# Reshaping a minibinder for aralkylamine N-acetyltransferase

The binder covers a broad surface of aralkylamine N-acetyltransferase from the mojavensis species complex, running from the helices near the enzyme's N-terminus across its exposed strands to a patch of aromatic side chains. The binder has 73 residues, and its fifth strand lies along a target strand before continuing into a C-terminal loop.

Target sequence: MISGKNMQTHFEQEQDAYHLSMVEQNTCVVAVDEGESNKIVGVVLAGAQVPSDLENHRLMADKYGKFYKFMSEIEMEVNIFKRHGVSRVLYSHITAVERSMRGRGLGTRLTTAAMEVGRTMGFPLFVAYCTSFYSARQKQALGMKCIHAVAYADYKNERGEVVFEPPAPHTHVRYMMGIL

Starting binder: MIRNVKELVIIDKDGNRREVESDTGLTLLLYVNKDGDLVFSIEDNETGQISRLEVIDSPYLLMSPEFFEVIDE

Computed backbone of the complex, before any changes:
Amino acid sequence: MISGKNMQTHFEQEQDAYHLSMVEQNTCVVAVDEGESNKIVGVVLAGAQVPSDLENHRLMADKYGKFYKFMSEIEMEVNIFKRHGVSRVLYSHITAVERSMRGRGLGTRLTTAAMEVGRTMGFPLFVAYCTSFYSARQKQALGMKCIHAVAYADYKNERGEVVFEPPAPHTHVRYMMGIL
Amino acid sequence: MIRNVKELVIIDKDGNRREVESDTGLTLLLYVNKDGDLVFSIEDNETGQISRLEVIDSPYLLMSPEFFEVIDE
């Protein structure tokens, strides 16, 4: 899991605006515990991506070093809009659950609900970047397909050095797609 | 129960909707806690209720130094 290193405040501030924009699109879902005054115990934060986002992300690719560059390269290589002839997709950005709810399938249920929101709003596709073996397996179980994958061992900087070395069993980032 | 966050409104305790023209009625925050977990926090600004949710799936998980071994500089 993510360590106790304090994330840089400026990064968090910029991402807060992005997250709020997704809520404003009405494309997010929450799980509530009715027995605790409808306390939110889980969320999928999802939002629309459109073709102009590809160029905007490319222009910002170097902002936080190799991570954003990596994600932009995958996004551009896939080019989901050209590949499938669509003008927008619903992108699943964050799944988060209360610790006490871990291990109960809540993440899967939330993703199912987010896909239904996308279907209802007329999105043609639902997409996610699965950075772990477990998240890719979950999305596959929901009927999503891996349409592109990059092995972390194959992603190297200009000096030939591997950039990302997550612990086992995480070997690939997978671009997962579900037809809505 | 799972429900869609369909609208940028605050629903009061009587169930009445009040449109928030410039705000979602929520405060959202992404941070790493003292235990090293990536947390997505949601505060309902009307009720003051705070939900602290551990991120289990997001590309942000690649950004945490502890998701990757420390790179020796």
């Amino acid at each position: 899991m993510i360590s106790g290193k304090n994330m840089q405040t400026h990064f968090e501030q910029e991402q807060d605006a992005y997250h709020l924009s997704m809520v404003e699109q009405n494309t997010c879902v929450v799980a509530v515990d009715e027995g605790e005054s409808n306390k939110i115990v889980g969320v999928v934060l999802a939002g629309a991506q459109v073709p102009s986002d590809l160029e905007n992300h490319r222009l910002m690719a170097d902002k936080y070093g190799k991570f954003y560059k990596f994600m932009s390269e995958i996004e551009m290589e896939v080019n989901i809009f050209k590949r499938h002839g669509v003008s927008r997709v619903l992108y699943s950005h964050i799944t988060a659950v209360e610790r006490s709810m871990r291990g109960r399938g809540l993440g899967t249920r939330l993703t199912t609900a987010a896909m239904e929101v996308g279907r209802t709003m007329g999105f043609p596709l639902f997409v996610a970047y699965c950075t772990s073996f477990y998240s890719a397996r979950q999305k596959q179980a929901l009927g999503m397909k891996c349409i592109h994958a990059v092995a972390y061992a194959d992603y190297k900087n200009e000096r030939g050095e591997v950039v990302f070395e997550p612990p086992a069993p995480h070997t690939h980032v997978r671009y997962m797609m579900g037809i809505l | 129960m799972i429900r869609n966050v369909k609208e940028l409104v605050i629903i009061d305790k009587d169930g009445n909707r009040r449109e928030v023209e410039s705000d979602t009625g929520l405060t959202l925050l992404l941070y790493v806690n003292k235990d090293g977990d990536l947390v997505f926090s949601i505060e309902d600004n009307e009720t003051g209720q705070i939900s602290r949710l551990e991120v289990i799936d997001s590309p942000y998980l690649l950004m945490s130094p502890e998701f990757f071994e420390v790179i020796d500089e």

All structures and binding outcomes here come from computation, and none has been measured. Each variant is built on and compared with the reference, the best design so far, which changes only when a variant ranks higher. Residues belong to the binder unless assigned to the target.

## The fifth strand and the loop beyond it

The first variant is E7K/N33A/Y60E. Glu7 grazes the target and Asn33 has no lasting contact, while Tyr60 nestles among target Phe11, Gln15, His19, His93 and Ile94, hydrogen bonding to the glutamine and histidines. The variant is predicted to impair binding severely. Glu60 retains only target His93, suggesting that a carboxylate can replace some of tyrosine's hydrogen bonding but not its broad ring surface.

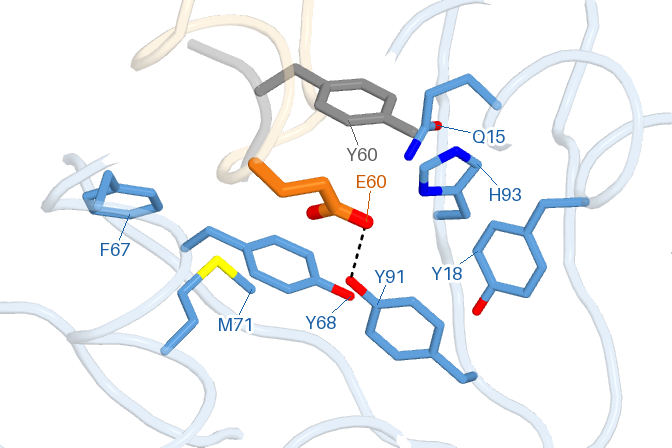
Y60E near target Gln15, Phe67 and His93, with the old side chain gray, the new one orange and target residues blue. These views use one predicted model apiece and draw its polar contacts as dashes; the text follows the consensus of the predictions, so the two can differ.

In L8N/L53Q/S58D, Leu8 starts against target Val23, Leu53 lies across target residues 41–43 and 96–98, and Ser58 hydrogen bonds to the backbone of target His93. This combination ranks far lower, and no reliable bound structure emerges. Putting polar groups in place of two contacting leucines is a plausible cause, though Asp58 could also contribute.

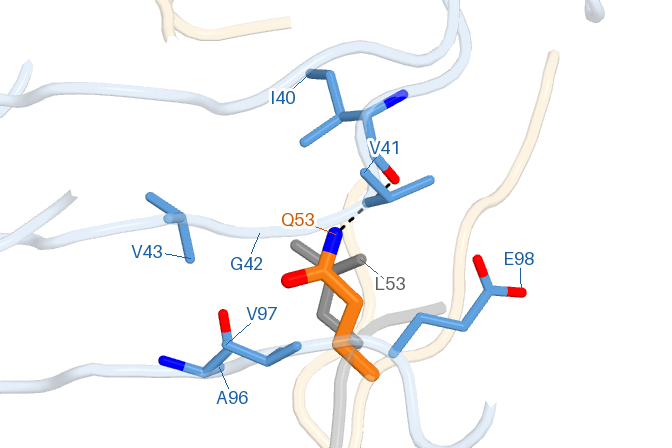
L53Q beside target Val41, Val43, Ala96 and Val97.

V5N/M63L alters Val5, which skims target Val23, and Met63, which rests on target Phe11 and Phe67. The ranking is essentially unchanged, so the reference stays. Asn5 makes no lasting contact, while Leu63 leaves Phe11 and reaches target Phe70, Thr131, Tyr152 and Phe164. One hydrophobic arrangement apparently substitutes for another.

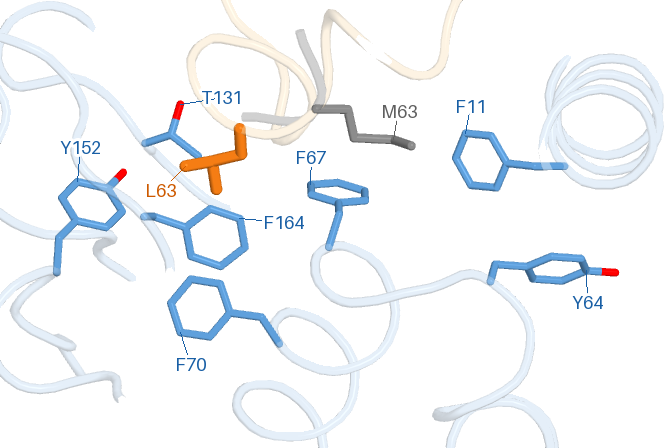
M63L among target Phe11, Phe67, Phe70 and Tyr152.

Next comes G36S/D57M/F68D. Of the old residues only Asp57 engages the target, pairing its backbone with Thr95, touching Ser135 and forming a salt bridge with Lys139. These mutations are predicted to impair binding. The binder moves, and Met57 keeps the backbone pairing but cannot form the salt bridge, which may account for the loss.

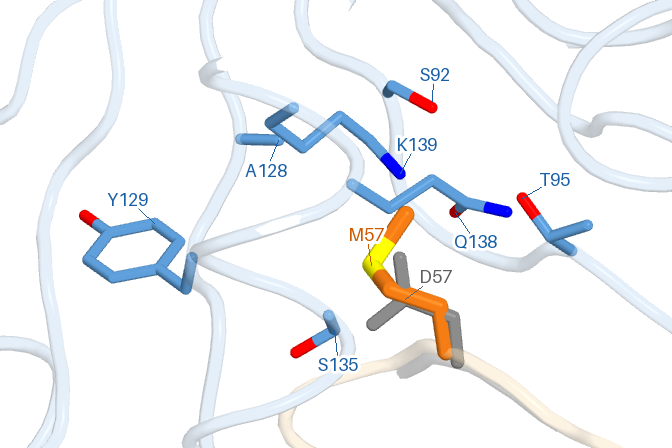
D57M near target Thr95, Ser135 and Lys139.

I2W/Q49Y/P59T replaces Ile2, against target Ala31; Gln49, against target Lys39; and Pro59, against target Phe67 and Met71. It ranks lower. Tyr49 and Thr59 keep their neighbors, and Thr59 adds target Tyr129, but Trp2 finds no stable partner and the binder shifts. The lost N-terminal contact or a polar threonine in hydrophobic surroundings could be responsible.

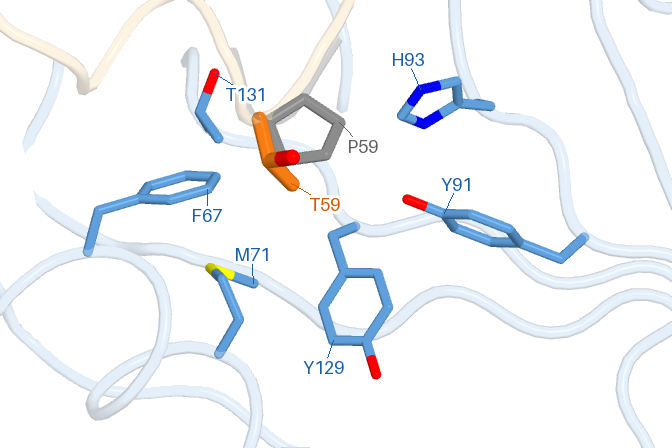
P59T beside target Phe67, Met71 and Tyr129.

In D35N/L62V, Asp35 has no persistent contact, whereas Leu62 sits among target Phe67, Phe70, Thr131 and Tyr152. The pair is predicted to impair binding. Val62 reaches only target Tyr152 and Pro166, and Tyr60 loses target His19 and Ile94. Valine is probably too short to span this aromatic patch.

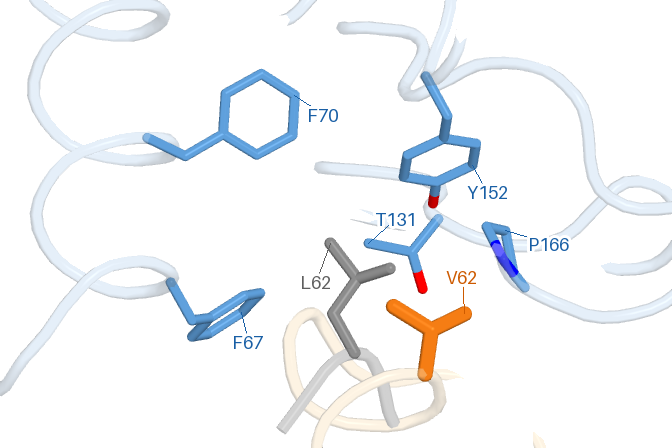
L62V with target Phe67, Phe70, Tyr152 and Pro166.

Q49E/L53I/D57S changes the fifth strand where it meets target Lys39 (Gln49), the surface around target Val43 and Ala96 (Leu53), and target Lys139 (Asp57). The result ranks far below the reference. The binder repositions, Glu49 leaves Lys39, Ile53 trades Val43 for target Ile40, and Ser57 keeps only its backbone pairing. The salt bridge is again missing, but isoleucine's branching close to the backbone may also fit poorly.

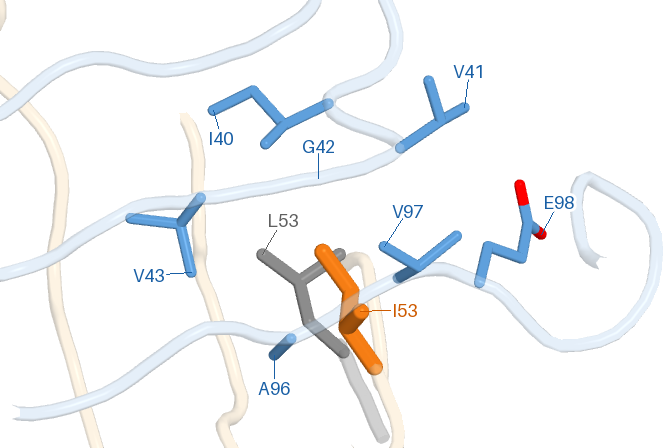
L53I near target Ile40, Val43 and Ala96.

L8R/G36M/L53R replaces the uninvolved Gly36 together with the leucines that touch target Val23 and the Val41–Val43 stretch. It is predicted to impair binding greatly, and the model cannot place the binder with confidence. Burying a charged arginine is costly, and this second polar replacement of both leucines suggests that at least one site needs a hydrophobic side chain.

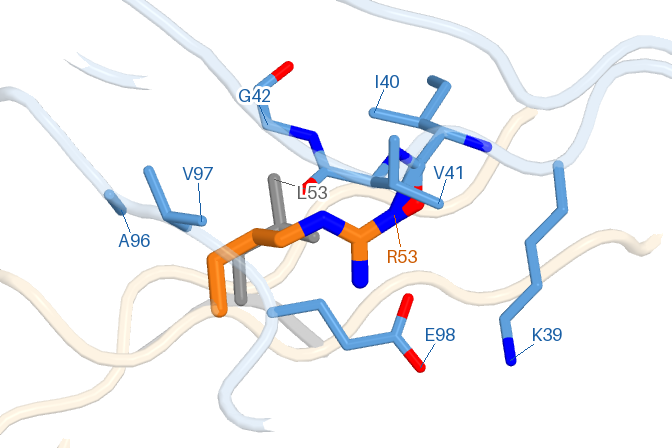
L53R beside target Val41, Ala96 and Glu98.

V5I/L53M revisits Val5, at the edge of target Val23, and Leu53, spread across target residues 41–43 and 96–98. It ranks level with the reference and is not kept. In a shifted complex, Met53 preserves leucine's contacts and adds target Ile40, while Ile5 engages target Val23, Cys28 and Val30. Flexible, nonpolar methionine seems an acceptable substitute, although Ile5 could be masking a cost.

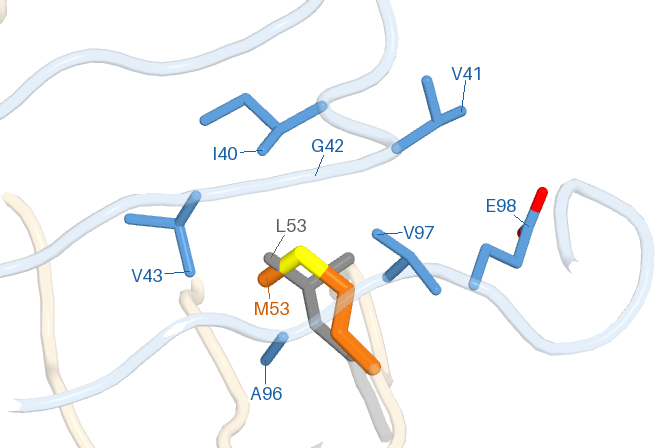
L53M with target Ile40, Val43, Ala96 and Val97.

## The fourth strand

G36S/L38K changes two residues that have no regular contact with the target. Predicted binding is heavily impaired. Neither new side chain engages the target, but the binder moves, losing the Asp37 salt bridge to target Arg99 and the Phe40 contact with target Val43. Direct contacts do not explain this, and the mutations may instead disturb the binder's own fold.

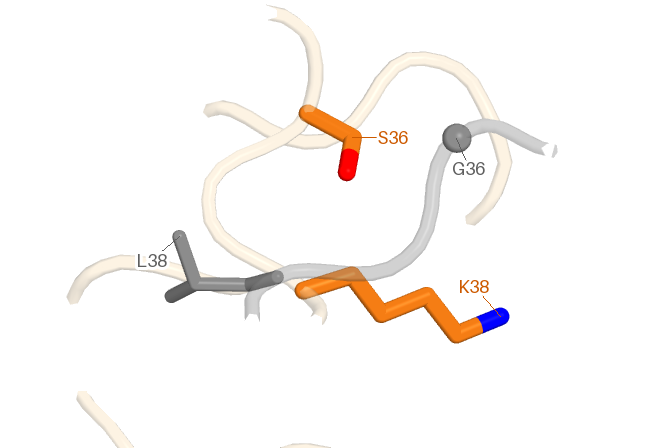
G36S/L38K, with the old binder overlaid on the new pose and no target residue near enough to draw.

## The C-terminal loop and the target's helices

E7H/P59L/F67Y involves Glu7, which brushes target Asn26; Pro59, against target Phe67 and Met71; and the binder's own Phe67, which has no settled contact. The variant is predicted to improve binding and becomes the reference. His7 remains peripheral, Leu59 adds target Tyr129, and Tyr67 meets target Tyr64 while hydrogen bonding to the backbone of target Gly65. The binder's N-terminus also settles against target Asp16, His19 and Leu20. Any of these gains could contribute.

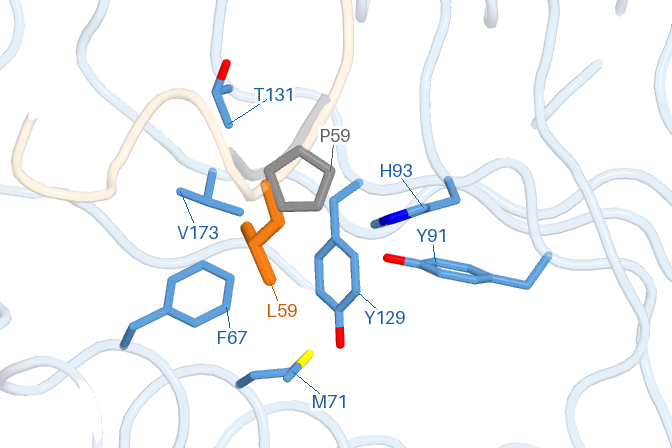
P59L among target Phe67, Met71 and Tyr129.

In this reference, Arg52 lightly touches target Glu98 and Phe68 rests on target Phe11. Changing both, as R52F/F68Y, ranks far lower. The new side chains occupy much the same surroundings, but Asp57 loses its backbone pairing with target Thr95 and its salt bridge to target Lys139. The damage may therefore be indirect, through distortion of the fifth strand.

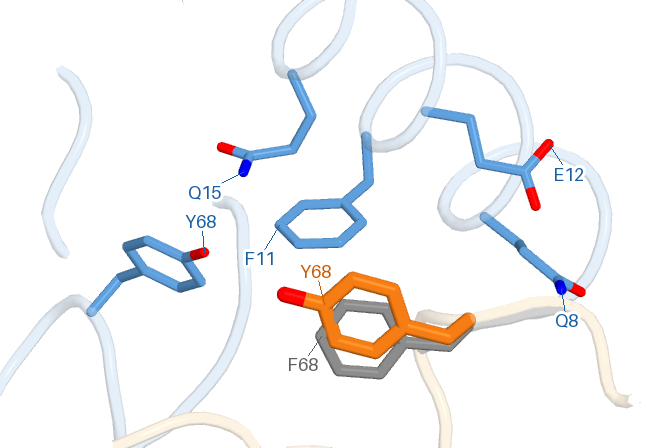
F68Y near target Gln8, Phe11 and Glu12.

L28N/L59R/L62M replaces Leu28, which skims target Val23, along with Leu59 and Leu62, which cover the patch including target Phe67, Phe70 and Tyr152. A large impairment of binding is predicted. Asn28 hydrogen bonds to target His19 and Arg59 forms a salt bridge with target Glu75, but Arg59 leaves Phe67 and Met62 reaches only target Thr131 and His170. The polar gains apparently cannot repay the lost hydrophobic contact.

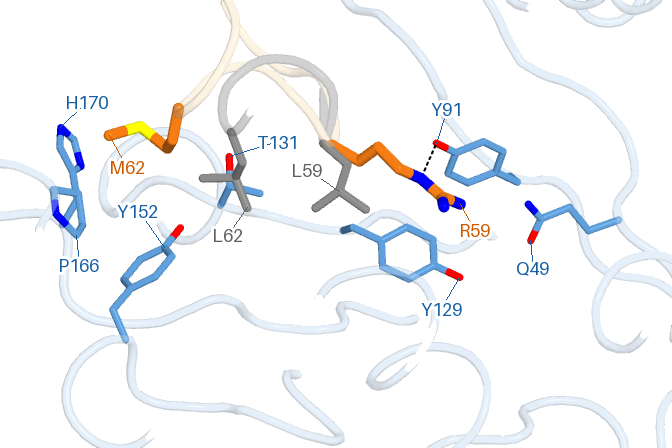
L59R/L62M with target Tyr129, Thr131, Tyr152 and His170.

## The binder's sheet face

L28S/F40Y pairs the same marginal leucine with Phe40, which lies against target Val43 and Leu45. Predicted binding hardly changes, and the reference stands. Ser28 falls out of contact and Tyr40 keeps only Leu45, so this part of the sheet seems to tolerate modest changes.

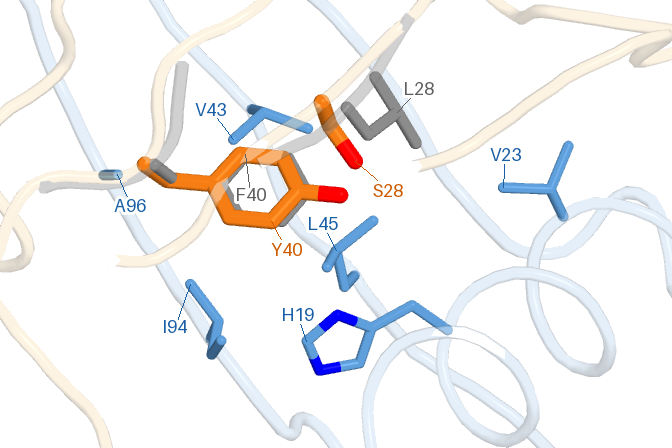
F40Y/L28S near target Val23, Val43 and Leu45.

## The loop around positions 59 to 67

In R17E/Y60E/Y67E, Arg17 starts at the fringe near target Val117, Tyr60 sits between target Phe11, Gln15 and His93, and Tyr67 contacts target Tyr64 and Gly65. The variant ranks far lower. Glu17 reaches target Arg109, but Glu60 loses all of tyrosine's hydrogen bonds and Glu67 merely grazes Phe11. Y60E is shared with the first variant, making it the leading suspect.

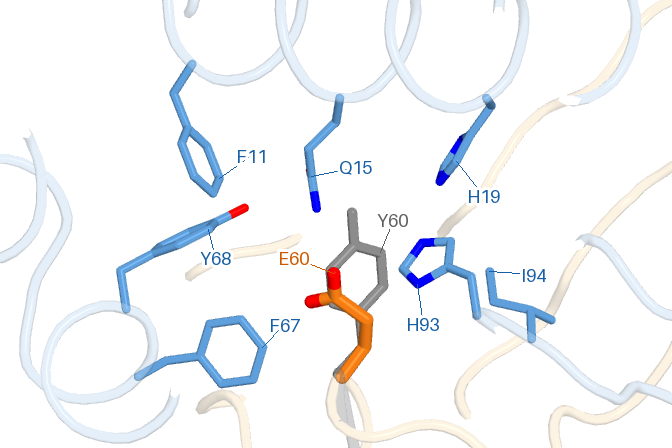
Y60E among target Phe11, Gln15, His19 and His93.

L59P/Y67E restores proline where Leu59 touches target Phe67, Met71 and Tyr129, and removes the tyrosine beside target Tyr64. It ranks about the same, leaving the reference in place. Pro59 gives up Tyr129 and Glu67 has no stable partner, while Phe40 and Ile42 regain contacts with target Ile94 and Val43. Those gains may compensate, so neither Leu59 nor Tyr67 appears essential. This also points away from Y67E as the main problem in the previous variant.

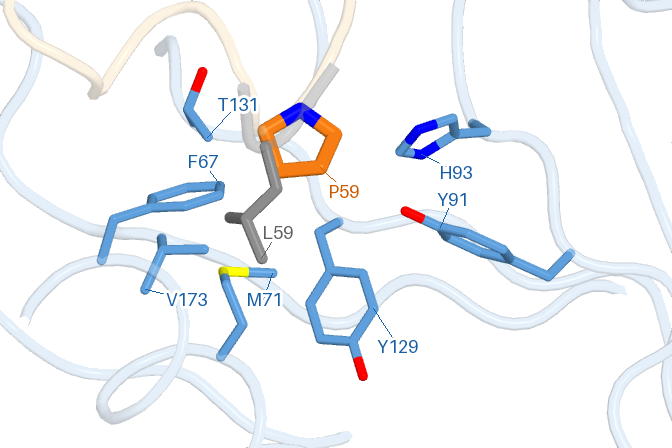
L59P beside target Phe67, Met71 and Tyr129.

R17L/Y60K again changes the peripheral Arg17 and the tyrosine that hydrogen bonds to target Gln15, His19 and His93. It is predicted to impair binding sharply. Leu17 stays marginal, Lys60 makes no sustained contact, and Asp57 loses its salt bridge. With either charge faring poorly at position 60, the missing aromatic ring is the likeliest common cause.

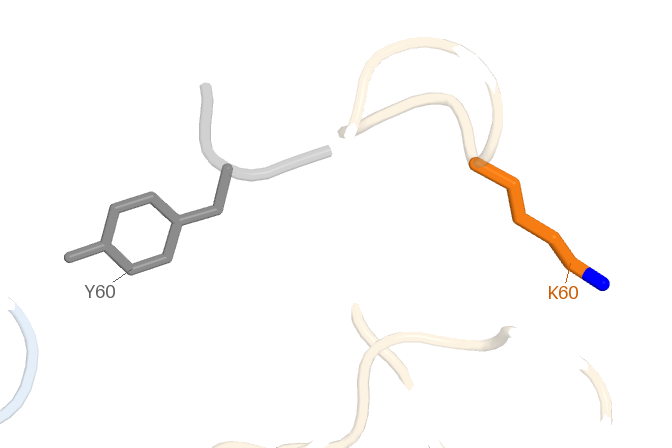
Y60K, with the old binder overlaid on the new pose and no target residue close enough to show.

## The first strand

V9I/I10A changes Val9, which touches target Val29 and pairs its backbone with target Val30, and Ile10, which touches target Val32. This variant ranks higher and becomes the reference. Ile9 preserves valine's contacts and Ala10 lies against Val30. The unchanged Ile11 now meets target Val29 and Ala31 and pairs its backbone with Val32. A smaller residue at position 10 may let the strands close together, though the two mutations are not tested separately.

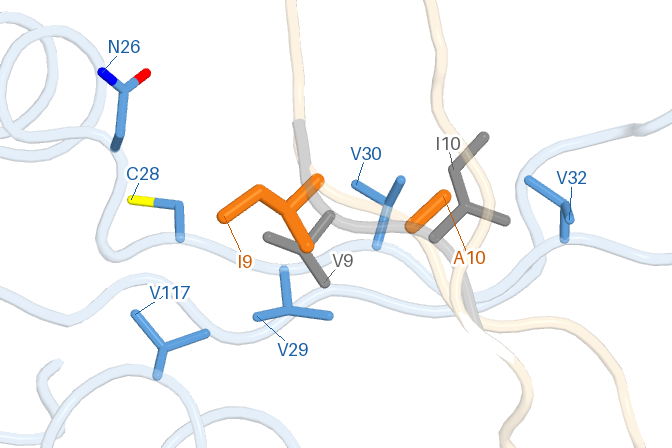
V9I/I10A alongside target Val29, Val30 and Val32.

## The resulting complex

The best design carries E7H/V9I/I10A/P59L/F67Y. It ranks far higher than the starting binder, and its interface is predicted with confidence.

Final binder: MIRNVKHLIAIDKDGNRREVESDTGLTLLLYVNKDGDLVFSIEDNETGQISRLEVIDSLYLLMSPEYFEVIDE

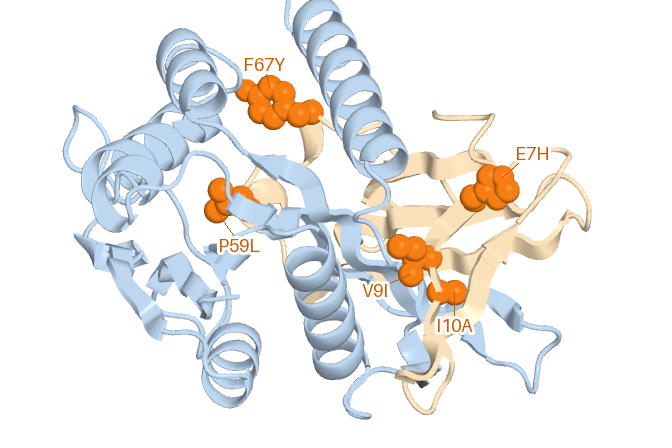
The whole final complex, with the target pale blue, the binder pale orange and side chains that differ from the start as orange spheres.

## What this surface asks of a binder

The predictions favor backbone pairing in two places: binder residues 54–57 along target Thr95–Val97, and residues 9–11 along target Val30–Val32, where isoleucines flanking a small alanine suit the nonpolar surface.

Among side chains, they most consistently favor tyrosine at position 60, combining ring contact with hydrogen bonds to target Gln15 and His93. Position 53 suits leucine or methionine, position 62 suits leucine against the aromatic patch, and position 59 accepts leucine or proline. Aspartate is favored at 57, opposite target Lys139, while Asp37 and Glu54 complement target Arg99 in the final model. Positions 5, 28, 40, 63 and 67 appear more forgiving.

The predictions argue against charge at 59 or 60, polar replacement of Leu8 and Leu53 together, and shortening Leu62. They also advise caution at residues with little or no target contact, such as Leu38 and Arg52, which may hold the contacting strands in shape. Because every variant combines mutations, these preferences remain inferences, firmest where different combinations agree.